Engineer: The target is a J domain-containing protein from Methylococcales, possibly just one domain of it: MNVRQKDLYKILGVIDSAEIVVIKAAYKALMMMYHPDRSDGNKEEAIKKAKELNEAYTILTDPDKRKKYDMDRSGTTFKSAEKSEEELRTKKELKKSLAEIKTLLKEFQQLVKTLSH

The starting binder is a nanobody: QVQLVESGGGLVQAGGSLRLSCAASGSISSANNAGWYRQAPGKQRELVAAIYPGDFLRYADSVKGRFTLSRDNAKNTVYLQMNSLKPEDTAVYYCNVLLDTYYWGQGTQVTVSS

Here is the predicted structure of the unmutated complex.
């Protein structure tokens, strides 16, 4: 258990910018693997996976729920910053890893200053 | 707890129709997955039709165009309309929903005579 309960994008095996059509396709494929009669082995694992997939689907295919989830996830990611994710490939144009926090806006400008050196 | 009770099975001639009903003892409006499975003697249980979140429907290839799944949340009931029945549709049909766990009904026999 973490500051975030779970990473719904990882549960579906998609990136966090995935289009809804991709999210729906991933869900459909994964549910075929974990429904009661296609799962061989642990029945409890199949139930757990099905519930995780359904939660991810329900949240990520509803625009309002997805927006709230993404906002909460950004705050959690910031609070987990000691988790060295910062540098990464960088700049990922969308991710200002450190730049997601309001005061961070200023630290982001400091970071940008460093990068624009 | 939710109990599921199937009904509507029976003996029917090939080409005939049956409508299966699955009544739940509690609300299934929050059920994420609901559907029908069947098991013929000596075979593994197989999916017949399911409805998933977002009203996404899936049918086994062998029943496409002949069977229609529907759900009435106000009546806590899942239906399977079976048309153009064939002898190979003979099986015990089970209703299934996913809430906190998978719940199964006890099954209803469908026998299609040639």

Where do they meet?

Analyst: The site spans target helix residues Tyr27, Lys28, Met31, Met32, Ile47, Ala50, Lys51, Asn54, Tyr57 and Thr58, plus loop residues His35, Pro36 and Asp37. Numbering runs sequentially along each chain, without an antibody scheme. The structures, and every verdict on whether an edit strengthens, weakens or maintains binding, come from computation rather than measurement.

Engineer: What happens with proline 53 to valine? In the binder's CDR2, Pro53 rests against the target's Tyr27, Asn54 and Tyr57.

Analyst: The variant ranks higher and becomes the best design so far. Val53 keeps the same partners, so contacts alone don't explain the gain. Removing proline's ring may let the loop settle more comfortably.

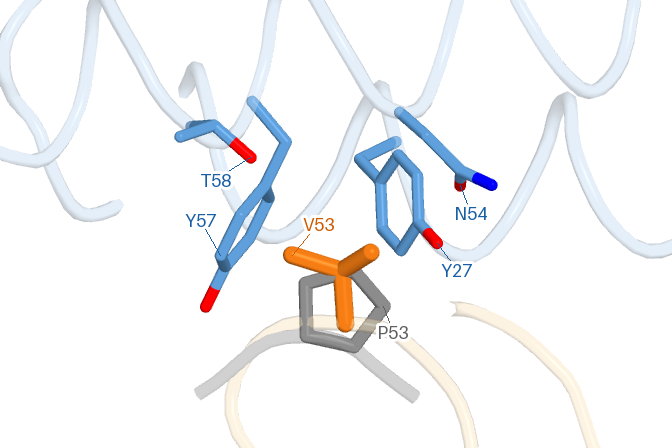
Proline 53 to valine, with the old side chain gray, the new one orange, and target residues Tyr27, Asn54, Tyr57 and Thr58 blue. Throughout, dashed lines are the polar contacts of just the one model drawn; the text goes by what most predictions agree on, which may be fewer bonds.

Engineer: And valine 53 to alanine, against those same target residues?

Analyst: Predicted binding is stronger again, and the edit is carried forward. Ala53 loses touch with Asn54, still packs against Tyr27 and Tyr57, and gains a backbone hydrogen bond to Tyr27. The smaller side chain probably lets the main chain come close enough to bond.

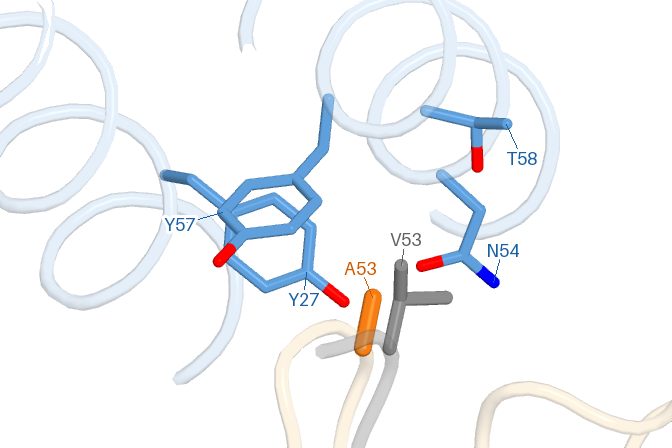
Valine 53 to alanine, with target Tyr27, Asn54, Tyr57 and Thr58.

Engineer: In CDR1, the binder's Asn33 hydrogen-bonds to the target's Asn54. What about asparagine 33 to lysine?

Analyst: It ranks far lower than the best design so far. No reliable bound arrangement emerges, so there are no new contacts to interpret. A long, charged lysine may be unable to replace a short amide's hydrogen bond.

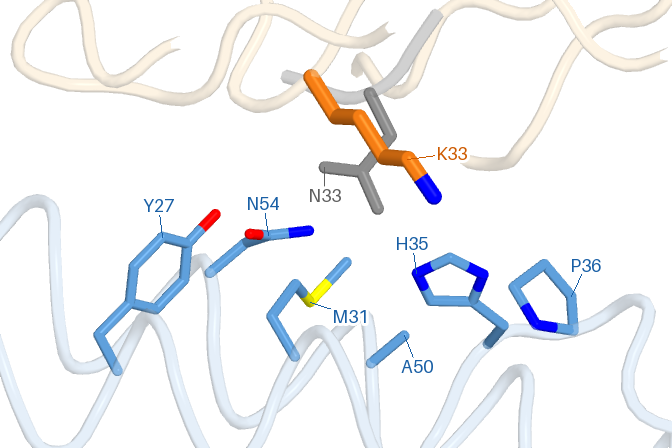
Asparagine 33 to lysine, with target Tyr27, Met31, His35, Pro36, Ala50 and Asn54.

Engineer: The binder's Gly54, in CDR2, only grazes the target's Tyr57. How does glycine 54 to serine fare?

Analyst: That edit is expected to reduce affinity. Ser54 makes no consistent contact with the target. Glycine allows backbone angles that other residues find costly, and the loop may depend on them.

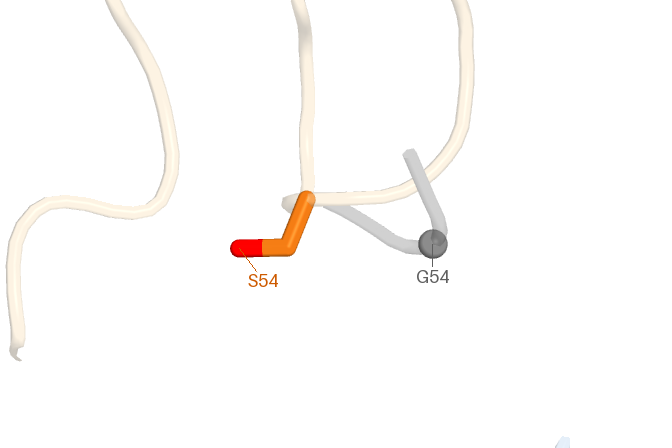
Glycine 54 to serine, with the old binder laid onto the new pose and no target residue near enough to draw.

Engineer: What about glycine 54 to alanine, at that same light contact with Tyr57?

Analyst: This variant also ranks lower, so glycine stays. Ala54 does pack against Tyr57, but the contact apparently fails to repay the lost backbone freedom.

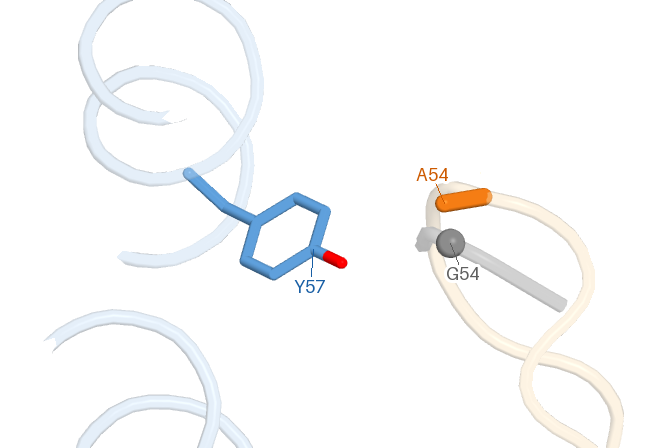
Glycine 54 to alanine, with target Tyr57.

Engineer: In the best design so far, CDR2's Phe56 lies against the target's Lys24, Tyr27 and Tyr57. What does phenylalanine 56 to proline do?

Analyst: Predicted binding is much weaker, and the complex can't be modelled with confidence. Proline removes a broad aromatic surface and restricts the backbone, and either could be responsible.

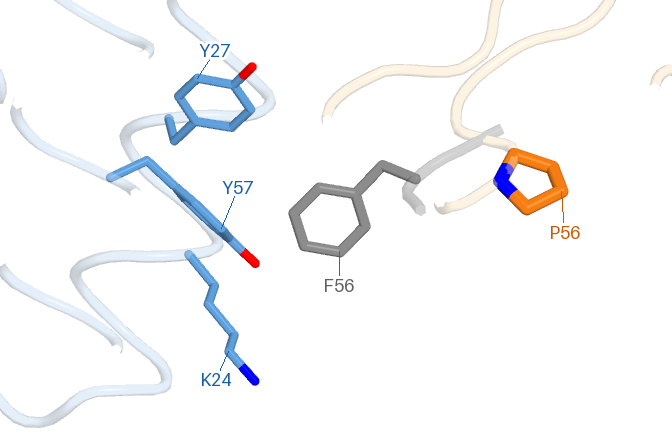
Phenylalanine 56 to proline, with the variant laid onto the earlier design's pose beside target Lys24, Tyr27 and Tyr57.

Engineer: In CDR3, the binder's Leu99 just brushes the target's Lys51. And leucine 99 to tryptophan?

Analyst: The ranking is essentially unchanged, and the edit isn't kept. Trp99 hardly reaches Lys51 either, suggesting that this side chain lies mostly outside the interface. Elsewhere, the binder's Ala31 gains a backbone hydrogen bond to target Asn54, while its Asn32 stops packing there.

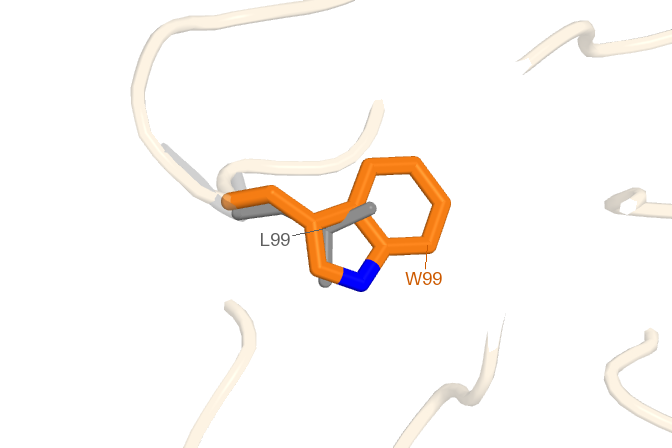
Leucine 99 to tryptophan, with no target residue within drawing range.

Engineer: CDR2's Tyr52 sits against the target's Tyr27 and Met31. What follows from tyrosine 52 to valine?

Analyst: The variant ranks far lower. Val52 touches Lys28 instead, and the binder's hydrogen bonds from Asn33 to Asn54 and from Ala53 to Tyr27 disappear. Its Asn32 trades packing on Asn54 for a hydrogen bond and also meets Tyr27 and Tyr57. Tyrosine seems to position the surrounding loops in a way valine cannot.

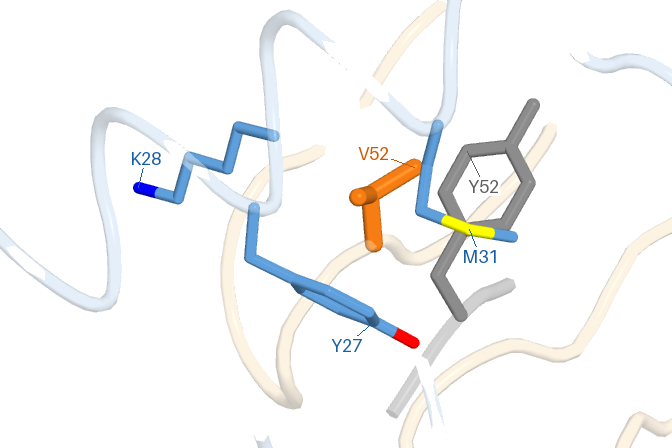
Tyrosine 52 to valine, with target Tyr27, Lys28 and Met31.

Engineer: CDR3's Leu98 packs against the target's Ala50 and Lys51. How about leucine 98 to phenylalanine?

Analyst: Predicted binding is weaker, although Phe98 keeps those partners and adds Ile47. The contacts don't account for the drop, but a rigid ring may fit this helix surface less well than leucine.

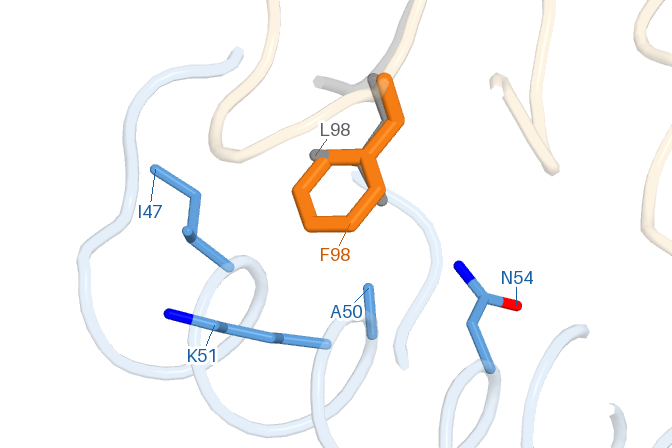
Leucine 98 to phenylalanine, with target Ile47, Ala50, Lys51 and Asn54.

Engineer: Back at the binder's Phe56, which touches Lys24, Tyr27 and Tyr57, what about phenylalanine 56 to tryptophan?

Analyst: This edit is expected to enhance affinity, and it joins Ala53 in the best design so far. Trp56 keeps Tyr27 but exchanges Lys24 and Tyr57 for Lys28 and Met32. The larger ring system plausibly covers the methionine and the nonpolar stem of Lys28 well.

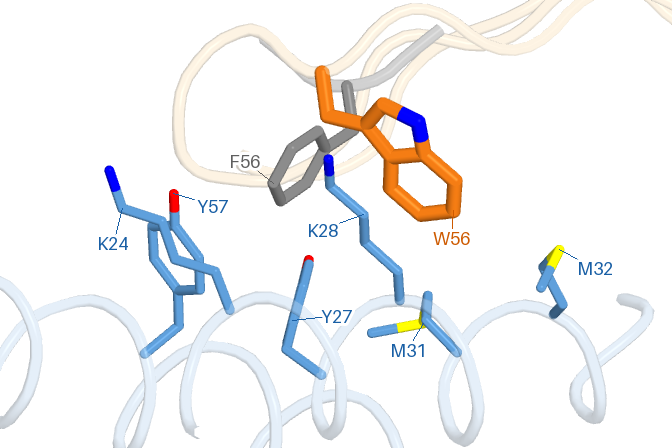
Phenylalanine 56 to tryptophan, with target Lys24, Tyr27, Lys28, Met31, Met32 and Tyr57.

Engineer: The binder's Ala53 has its backbone bond to Tyr27 and packs against Tyr27 and Tyr57. What does alanine 53 to methionine give?

Analyst: A far lower rank. Met53 touches both tyrosines and reaches Lys24 and Lys28, but the backbone hydrogen bond is gone. As with valine, extra bulk probably holds the main chain away from Tyr27.

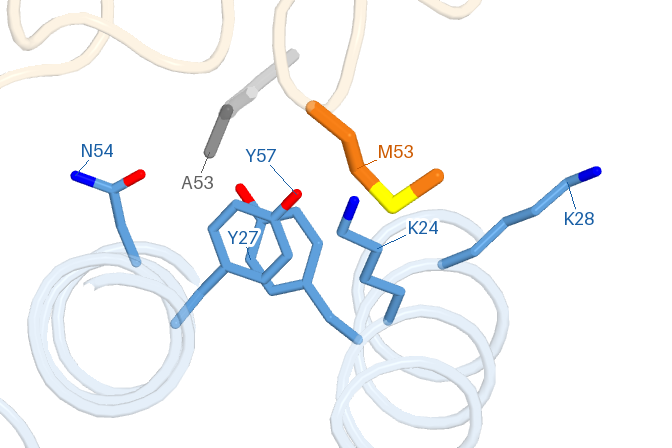
Alanine 53 to methionine, with target Lys24, Tyr27, Lys28, Asn54 and Tyr57.

Engineer: And asparagine 33 to alanine, where the binder hydrogen-bonds to target Asn54?

Analyst: Predicted binding weakens. Ala33 has no stable target contact, and the binder's Leu98 loses its packing on Ala50. With lysine also ranking lower, the position appears to need asparagine's particular reach and hydrogen bonding.

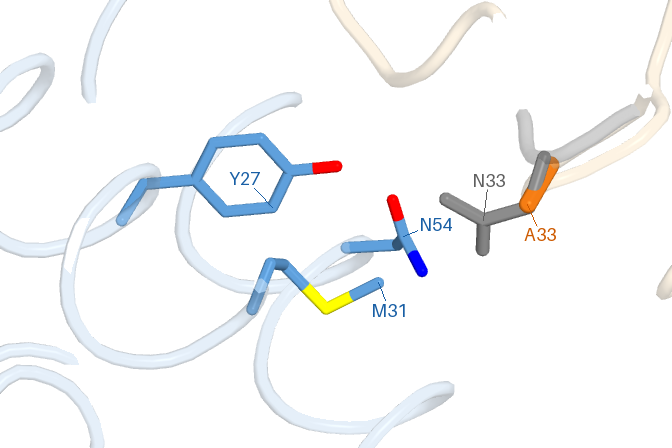
Asparagine 33 to alanine, with target Tyr27, Met31 and Asn54.

Engineer: With Trp56 in place, the binder's Gly54 still only skims Tyr57. How does glycine 54 to serine do in this setting?

Analyst: It ranks far below the best design so far. This time Ser54 packs against Tyr57. The replacements here rank lower whether or not they touch the target, which points to the loop's backbone as the likely cause.

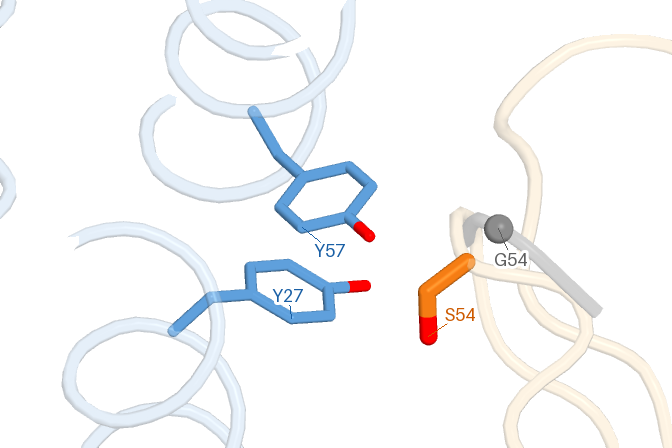
Glycine 54 to serine, with target Tyr27 and Tyr57.

Engineer: What about leucine 98 to alanine, at the binder's contact with Ala50 and Lys51?

Analyst: That is expected to reduce affinity sharply. Ala98 makes only a glancing contact with Ile47. The binder also loses Asp100's backbone hydrogen bond to Lys51 and Asn32's packing on Asn54. Leucine's bulk probably helps seat the neighbouring residues on this helix.

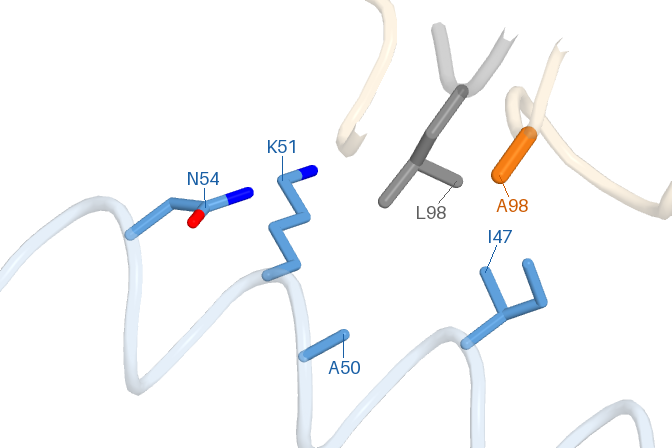
Leucine 98 to alanine, with target Ile47, Ala50, Lys51 and Asn54.

Engineer: The binder's Tyr52 still rests on Tyr27 and Met31. And tyrosine 52 to phenylalanine?

Analyst: Predicted binding is much weaker. Phe52 keeps those partners and adds Met32 and His35, while the binder's Tyr37 gains a hydrogen bond to His35 and its Asp55 bonds to and packs against Tyr57. However, Arg45 in the binder's framework loses its salt bridge to target Asp37, and Asn32 leaves Asn54. Only a hydroxyl is removed, so it may help set the binder's position, though no hydrogen bond from it to the target is seen.

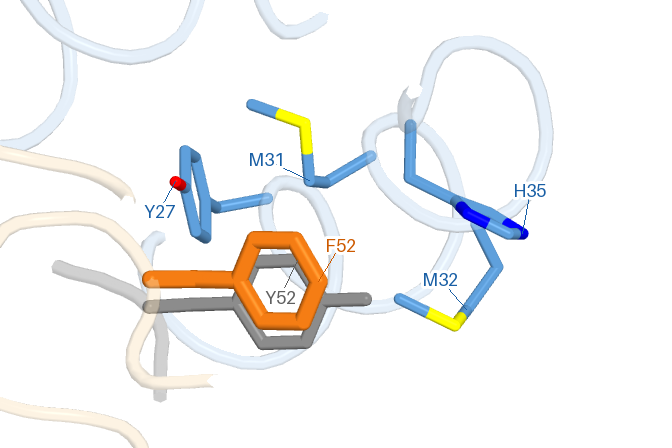
Tyrosine 52 to phenylalanine, with target Tyr27, Met31, Met32 and His35.

Engineer: What does leucine 98 to isoleucine do to the binder's packing on Ala50 and Lys51?

Analyst: The variant ranks far lower. Ile98 lies against His35 and Pro36 instead, the binder's Tyr37 loses those same partners, and the Arg45 salt bridge to Asp37 breaks. Isoleucine is leucine's size but branches nearer the backbone, so shape seems to matter as well as bulk.

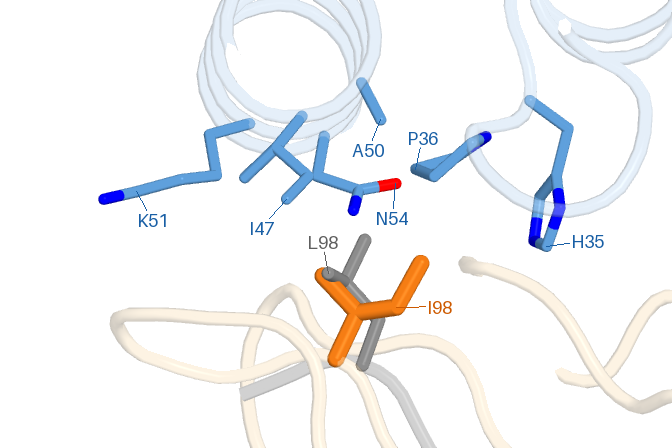
Leucine 98 to isoleucine, with target His35, Pro36, Ile47, Ala50, Lys51 and Asn54.

Engineer: Which design is best overall?

Analyst: The one combining proline 53 to alanine with phenylalanine 56 to tryptophan. It ranks far higher than the start, and its interface is predicted with confidence: QVQLVESGGGLVQAGGSLRLSCAASGSISSANNAGWYRQAPGKQRELVAAIYAGDWLRYADSVKGRFTLSRDNAKNTVYLQMNSLKPEDTAVYYCNVLLDTYYWGQGTQVTVSS

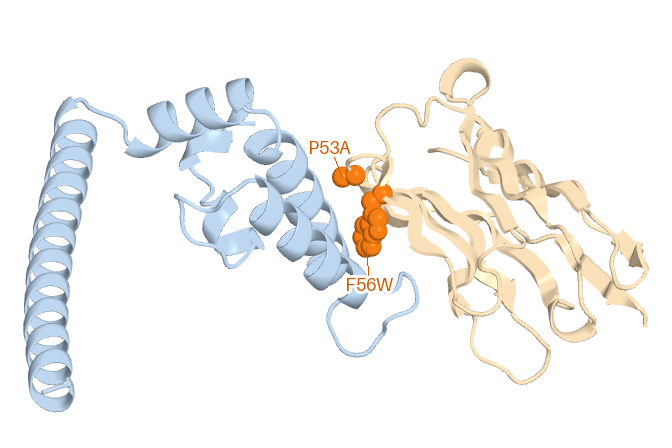
The whole final complex, with the target pale blue, the binder pale orange, and side chains that differ from the start as orange spheres.

Engineer: What does this target want from a binder?

Analyst: Around the target's Tyr27, the predictions favor a closely fitted CDR2: tyrosine at 52 against Met31, a small alanine at 53 whose backbone bonds to Tyr27, glycine at 54, and a broad tryptophan at 56 over Lys28 and Met32. Along the helix opposite, they favor asparagine at 33 bonding to target Asn54, and leucine at 98 against Ala50 and Lys51.

In the model, the binder's Tyr37, Arg45, Tyr102 and Trp104 hold the target's loop from His35 to Asp37, while Asn32, Arg58 and Asp100 add helix contacts, though no variant edits these directly. Position 99 tolerates tryptophan without benefit.

The predictions argue against bulk at 53, a side chain at 54, proline at 56, and even close substitutes for Tyr52 or Leu98. They favor preserving the hydrogen bonds from Asn33 and Ala53 and the Arg45 salt bridge over simply touching more of the target.